The starting design is a 66-residue helical minibinder directed at a DUF4148 domain-containing protein from Oxalobacteraceae.

Target: MFTMSRKLASIAILTGLAALSIQSSYARDTDFAKDHPRRAEVIQREKHQKATNAKDAKNGSLTQAQAHQLNKEDNSIRREERADAAAGGGRITKSEQKQLNQQENAVNAQRSADIQSNKAGIATGK

Starting design: MRRDISDDEIEDLFDDLLIAPDEAEARALVRRLKRAGVTVEEFRRYYREPDGPSYGREALESLLEQ

Modelled complex:
Amino acid sequence: MFTMSRKLASIAILTGLAALSIQSSYARDTDFAKDHPRRAEVIQREKHQKATNAKDAKNGSLTQAQAHQLNKEDNSIRREERADAAAGGGRITKSEQKQLNQQENAVNAQRSADIQSNKAGIATGK
Amino acid sequence: MRRDISDDEIEDLFDDLLIAPDEAEARALVRRLKRAGVTVEEFRRYYREPDGPSYGREALESLLEQ
């Protein structure tokens, strides 16, 4: 065994334990997603959808008004999620998560329909 | 200080903070909230149960007071 290997293994173990402890403490103290996985999933989906709506407005697939309306619908779903969590002691049920996800799916379906309508020229009436 | 971004954008930043993957991103988001004119009092009202932790907020709050 090399002397350097033994010292490096000791340092690596300490460093690894410290890193794991930091991640574990961070996750328990500040990681909302660990404590509220259902809520985090719903919120992350809304964030992703809003980013997609904004991207599609910038690239011309959606009008600014269409993207704004889609974002307002996602904001309304977030408001419902917040109310569900408040009524459930800071948690939402599996059924509530499913219903919120179905509403987010409906927003995404509307986004796709708006894009298709714009490609067909129906929304512009030109 | 007048806000240069909308109330919806402020709410989006708080949601991003709620699900931030690490402390570095959380700190960057709080600095964005500060630049947008969010006060420490507004932060405390928003970033708490059920839309924030019940404890461990102090390091983030200090960025708003600097």

The binder's first helix lies against a basic surface, where Asp12, Asp15 and Asp16 form salt bridges with target Lys50, Arg78 and Lys47. Binder Leu18 rests against target Phe32, and binder Ile19 against target Ile43 and Gln44. From the third helix, binder Asp51 pairs with target Arg39, Arg78 and Arg82. All structures and binding outcomes here come from computation, not experiment.

## Design 1: Pro50Tyr

Pro50Tyr is predicted to be severely damaging. Binder Pro50 makes a backbone hydrogen bond to target Arg39, but with tyrosine the complex cannot be modelled reliably, so contacts offer no explanation.

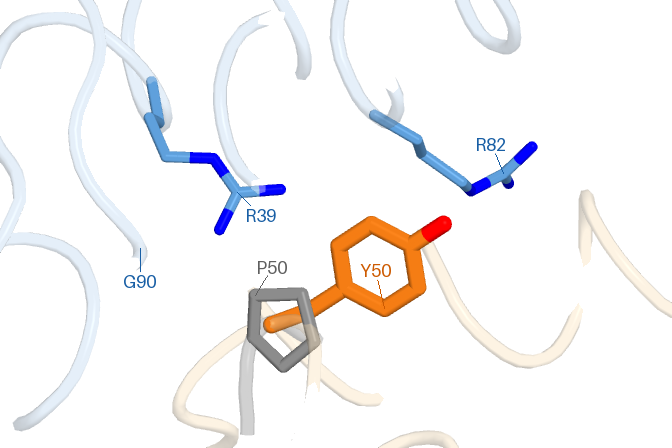
Pro50Tyr near target Arg39, Arg82 and Gly90, with the old side chain gray, the new one orange and target residues blue. Only one of the repeated predictions is pictured each time, with dashes for its possible hydrogen bonds; the text follows the consensus of the predictions, so the two can differ.

## Design 2: Asp16Pro

Asp16Pro ranks far lower than the starting design, and the binder's placement becomes uncertain. Proline cannot form the aspartate's salt bridge with target Lys47 and may also distort the first helix.

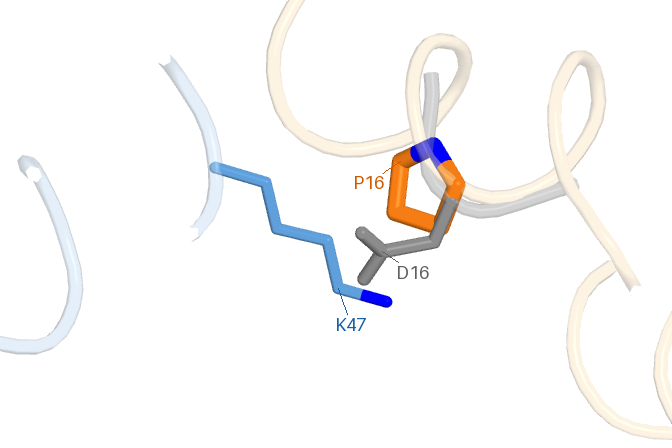
Asp16Pro beside target Lys47.

## Design 3: Asp8Met+Pro50Asn

The calculation strongly disfavors Asp8Met+Pro50Asn. The original residues hydrogen-bond to target Asn75 and Arg39, respectively. No dependable arrangement emerges for the mutant, and neither mutation can be singled out.

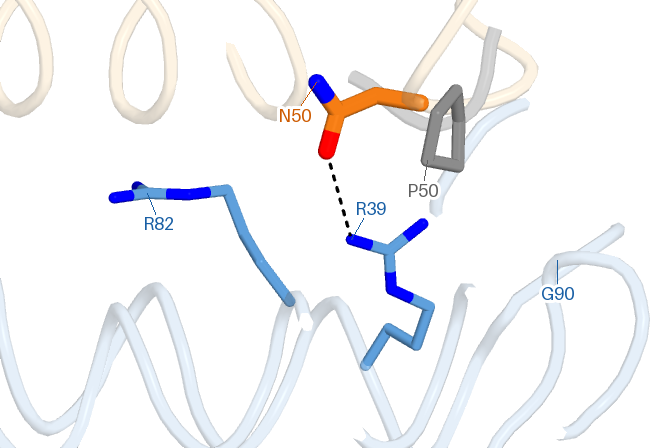
Pro50Asn near target Arg39, Arg82 and Gly90.

## Design 4: Pro50Tyr+Asp51Phe

Pro50Tyr+Asp51Phe ranks higher than the starting design. The binder repositions, with Tyr50 keeping the backbone bond to target Arg39 while leaning on and hydrogen-bonding to target Arg82. Position 51 trades three salt bridges, and an unfavorable proximity to target Glu81, for contact with target Phe32.

Since Pro50Tyr alone ranks far lower, the tyrosine appears to need Phe51, whose aromatic contact may outweigh the lost charge pairs. Both mutations are carried forward.

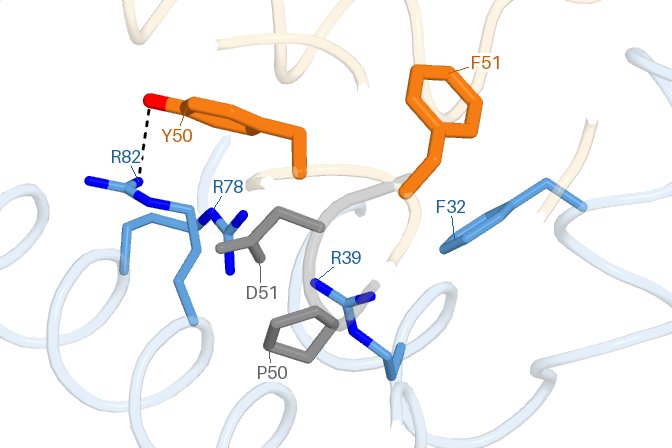
Pro50Tyr+Asp51Phe with target Phe32, Arg39, Arg78 and Arg82, the old binder overlaid on the new pose.

## Design 5: Leu18Val+Tyr50Trp

Leu18Val+Tyr50Trp is inferior by the score to the best design so far. The shorter valine still meets target Phe32 but no longer reaches Ile43. Tryptophan stays against target Arg82 without tyrosine's hydrogen bond to it. Either loss could contribute.

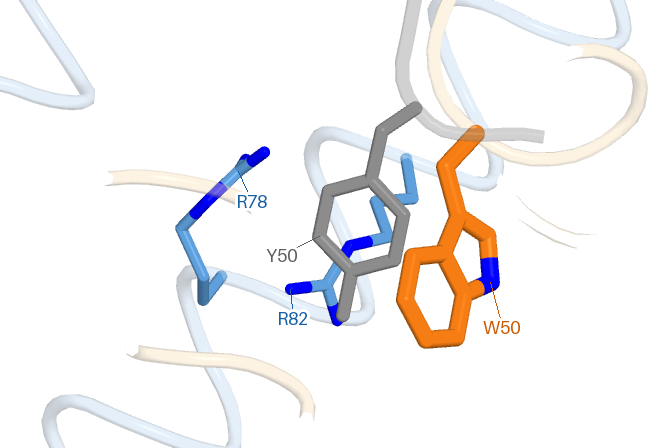
Tyr50Trp beside target Arg78 and Arg82.

## Design 6: Leu18Met

Leu18Met is predicted to be advantageous and is kept. Methionine touches the same target residues as leucine, Phe32 and Ile43, so the contacts do not explain the gain. Its flexible, unbranched chain may fit this hydrophobic patch more comfortably.

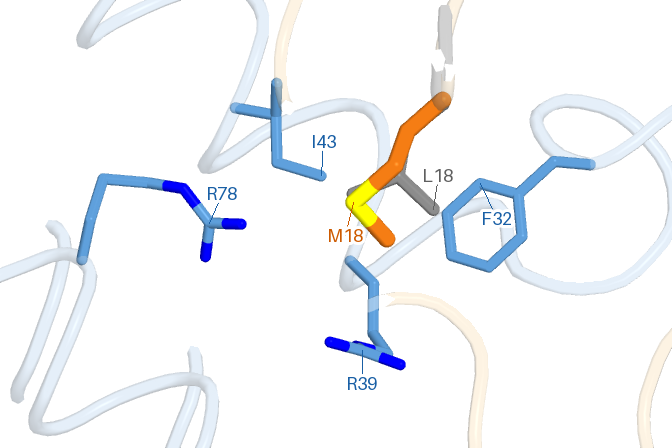
Leu18Met among target Phe32, Arg39, Ile43 and Arg78.

## Design 7: Tyr50Pro

The reversion Tyr50Pro ranks far lower than the best design so far. Tyrosine's interactions with target Arg39 and Arg82 disappear, and proline finds no lasting partner as the binder moves. Phe51 thus appears to need Tyr50 in turn.

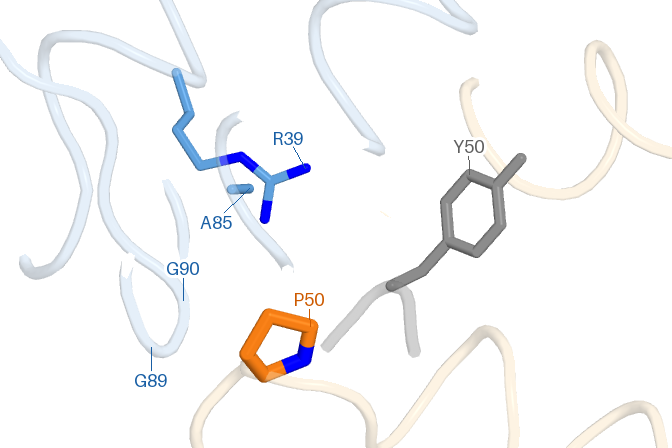
Tyr50Pro with target Arg39, Ala85, Gly89 and Gly90, the old binder overlaid on the new pose.

## Design 8: Gly52Pro

Gly52Pro is heavily disfavored by the calculation. The loop glycine has no regular partner, whereas proline meets target Phe32 and His36. However, the binder is displaced and its Tyr55 loses a hydrogen bond to the target Phe32 backbone. The loop may need glycine's conformational freedom.

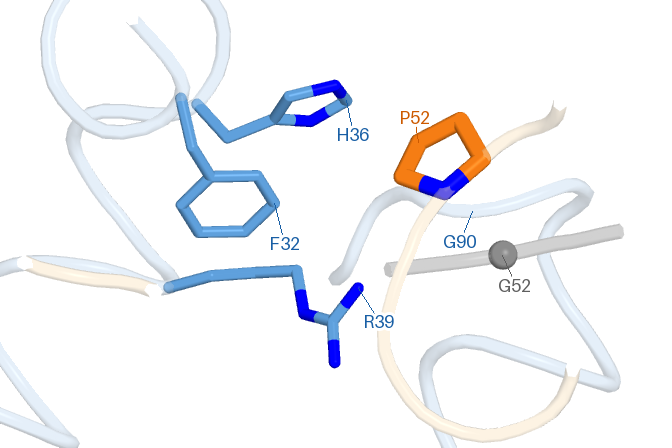
Gly52Pro near target Phe32, His36, Arg39 and Gly90.

## Design 9: Glu11Phe+Gly56Asn

Glu11Phe+Gly56Asn is superior by the score and becomes the best design so far. Position 11 exchanges salt bridges with target Arg79 and Arg82 for a ring lying against Arg82, a pairing that can offer cation–π attraction. In the loop, Asn56 settles against target Asp29, which glycine only grazes.

The binder also adjusts, bringing Tyr50 onto target Phe32 and taking Met18 off target Ile43. The credit cannot be divided between the two mutations.

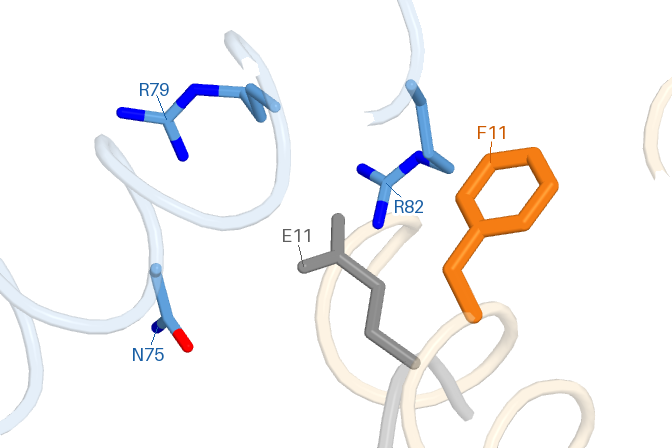
Glu11Phe beside target Asn75, Arg79 and Arg82.

## Design 10: Phe51Ser

Phe51Ser ranks far lower than the best design so far. Phenylalanine lies against target Thr30 and Phe32 and makes a backbone hydrogen bond to His36. Serine makes only glancing contacts in an altered pose, suggesting that this site needs a large nonpolar group.

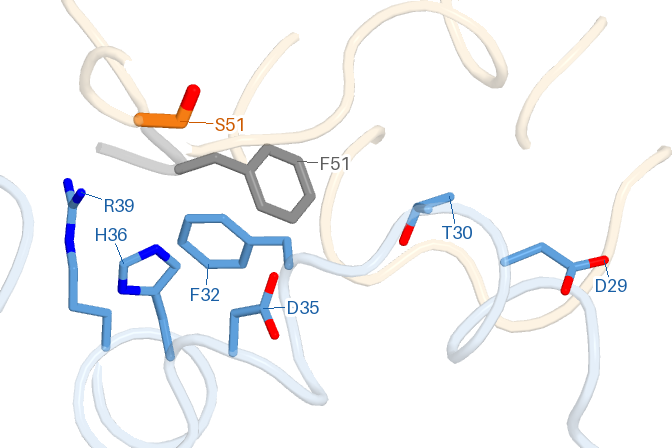
Phe51Ser among target Thr30, Phe32, Asp35 and His36.

## Design 11: Asp22His

Asp22His is predicted to be tolerated, ranking about level, and is not adopted. Neither residue at this loop position engages the target consistently, which probably explains the indifference.

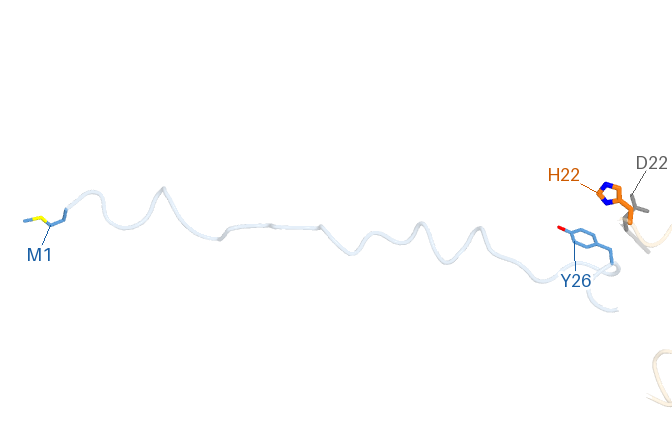
Asp22His with target Met1 and Tyr26.

## Design 12: Tyr47Arg

The calculation finds Tyr47Arg highly damaging. Tyrosine only brushes target Thr30, and arginine has no stable partner. Yet the binder moves, separating its Phe51 from target Thr30 and His36 and its Tyr50 from target Phe32. Binder Tyr47 may help position these rings.

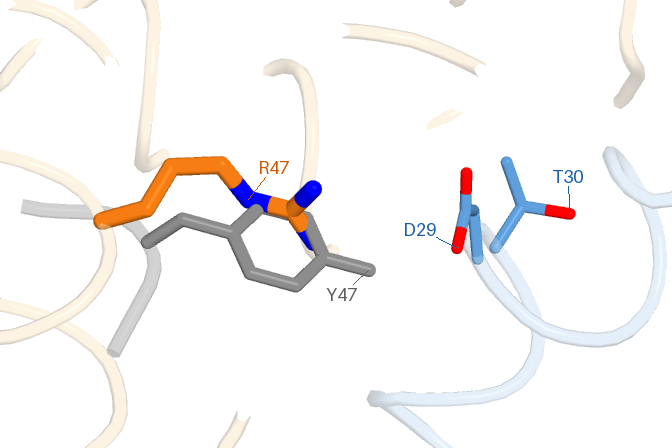
Tyr47Arg near target Asp29 and Thr30.

## Design 13: Glu23Lys+Tyr47Arg

Glu23Lys+Tyr47Arg is markedly inferior by the score. Lysine gives up glutamate's contact with target Tyr26, Arg47 remains unengaged, and binder Phe51 again leaves target Thr30 and His36. Tyr47Arg alone causes a large drop, so the lysine's own effect is unclear.

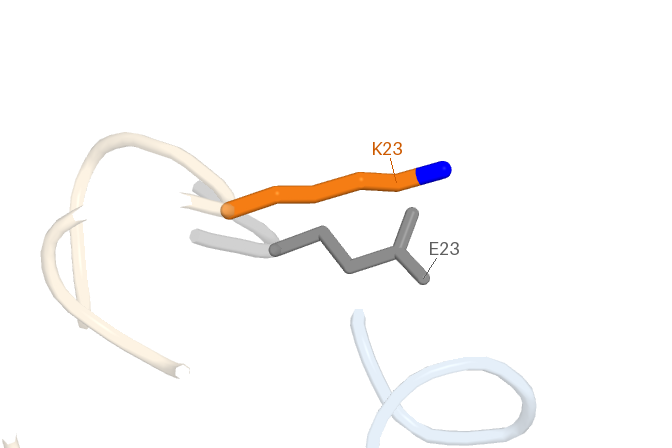
Glu23Lys, with the old binder overlaid on the new pose and no target residue close enough to draw.

## Design 14: Tyr47Phe+Phe51Asp

Tyr47Phe+Phe51Asp ranks much lower. Binder Phe47 loses the light touch on target Thr30. Binder Asp51 hydrogen-bonds to target His36, but abandons Thr30 and Phe32 and sits near the like-charged target Asp35. Lost packing and repulsion are plausible causes, though this design does not separate the mutations.

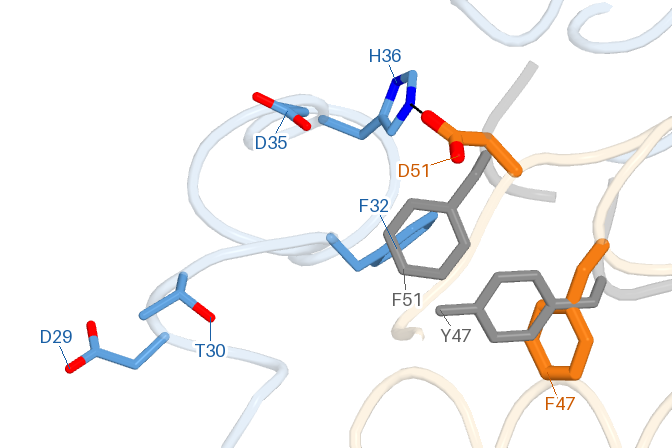
Tyr47Phe+Phe51Asp near target Thr30, Phe32, Asp35 and His36.

## Design 15: Tyr50Leu

Tyr50Leu is strongly disfavored by the calculation. Leucine preserves the backbone bond to target Arg39 and the contact with Arg82, but misses Phe32, while binder Phe51 slips off target Thr30. Spanning Phe32 and Arg82 seems to require more reach than leucine has.

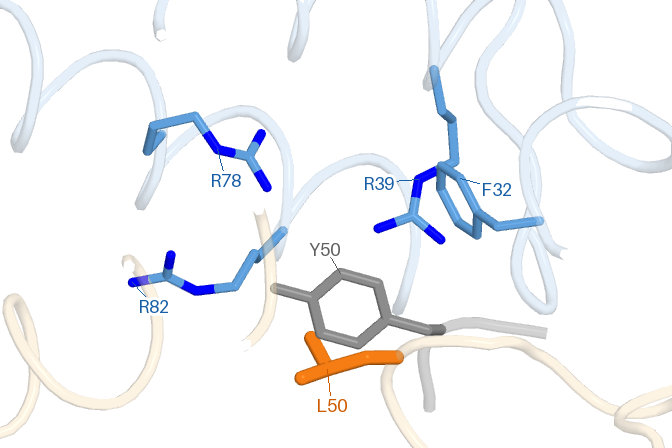
Tyr50Leu among target Phe32, Arg39, Arg78 and Arg82.

## Design 16: Met18Leu

Restoring leucine through Met18Leu is predicted to be very damaging. Both residues touch target Phe32, but the binder rearranges, and its Ile19, Tyr50 and Phe51 lose target Gln44, Phe32 and Thr30, respectively. Methionine's shape may let the surrounding contacts form together.

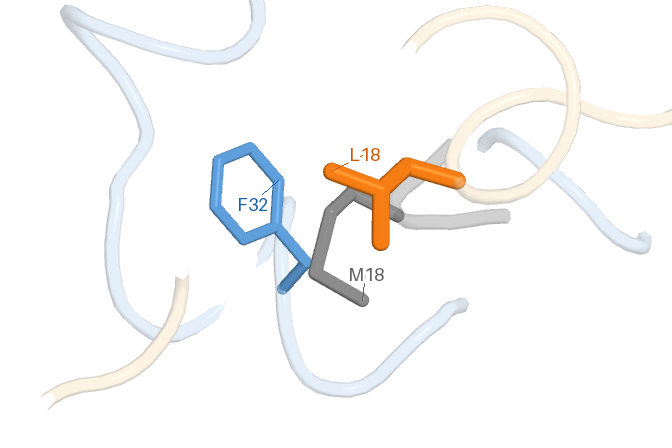
Met18Leu against target Phe32.

## Design 17: Asp22Ser

Asp22Ser leaves the ranking essentially unchanged and is not retained. Like aspartate and histidine, serine has no persistent partner here, although the binder repositions and its Phe51 picks up target Asp31.

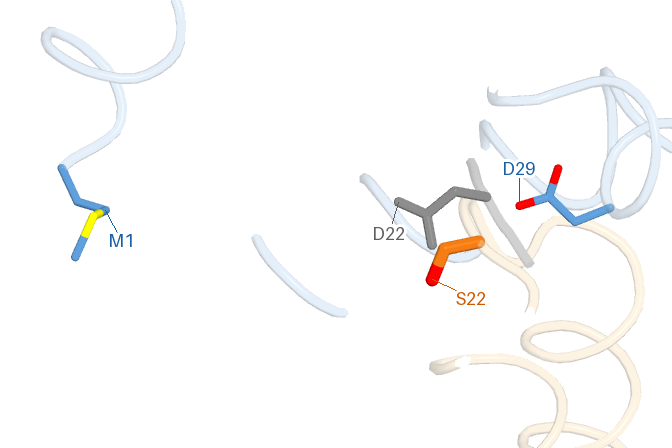
Asp22Ser with target Met1 and Asp29.

## Design 18: Tyr50Gln+Asn56Tyr

Tyr50Gln+Asn56Tyr ranks far below the best design so far. Glutamine adds a hydrogen bond to target Arg39 but forfeits the ring's contacts with Phe32 and Arg82. Binder Tyr56 loses asparagine's hold on target Asp29, and binder Phe51 parts from target Thr30 and His36. Either mutation, or both, could be responsible.

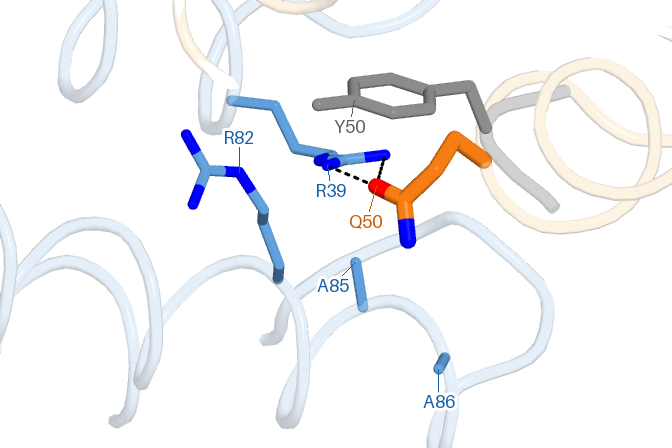
Tyr50Gln with target Arg39, Arg82, Ala85 and Ala86, the old binder overlaid on the new pose.

## Design 19: Phe51Asp

Phe51Asp alone is greatly inferior by the score. Aspartate hydrogen-bonds to target His36 but loses Thr30 and Phe32, without recovering the starting design's arginine salt bridges. As with serine, polar contact seems a poor substitute for the ring.

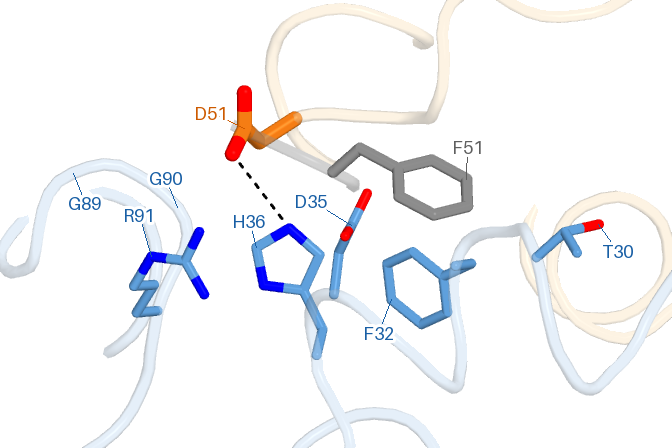
Phe51Asp among target Thr30, Phe32, Asp35 and His36.

## The final design

Design 9 is the best overall, carrying Glu11Phe+Leu18Met+Pro50Tyr+Asp51Phe+Gly56Asn. It ranks far higher than the starting design, and its interface is predicted with confidence.

Final design: MRRDISDDEIFDLFDDLMIAPDEAEARALVRRLKRAGVTVEEFRRYYREYFGPSYNREALESLLEQ

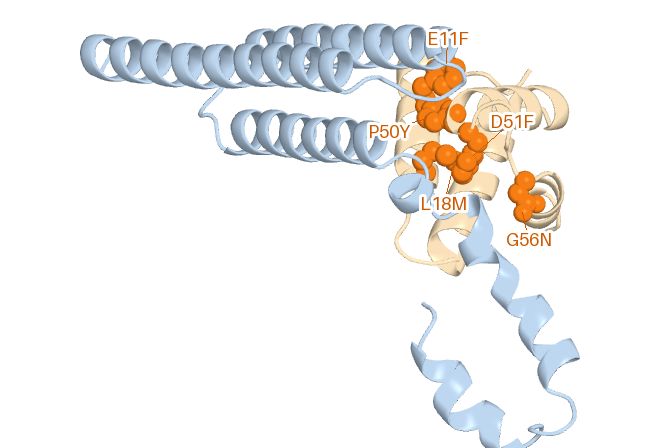
The final complex, with the target pale blue, the binder pale orange and side chains that differ from the start as orange spheres.

The predictions favor a hydrophobic cluster around target Phe32, formed by flexible methionine at binder position 18, tyrosine at 50 and phenylalanine at 51. The two rings appear interdependent, with Tyr50 also reaching target Arg82 and Phe51 covering target Thr30. Binder Phe11 against target Arg82 and binder Asn56 against target Asp29 are favored as a pair.

The modelled interface also keeps acids at binder positions 8, 12, 15 and 16, facing target Arg79, Lys50, Arg78 and Lys47, although most are not tested individually. Binder Ile19 covers target Ile43 and Gln44, while binder Glu23, Ala26 and Leu63 surround target Tyr26.

Binder position 22 accepts both substitutions tried. The calculations argue against proline at 16 or 52, arginine at 47, leucine at 18, and replacing the rings at 50 and 51 with smaller side chains. Despite the target's many basic residues, they favor aromatic contact at position 51, alongside Tyr50, over the original salt bridges.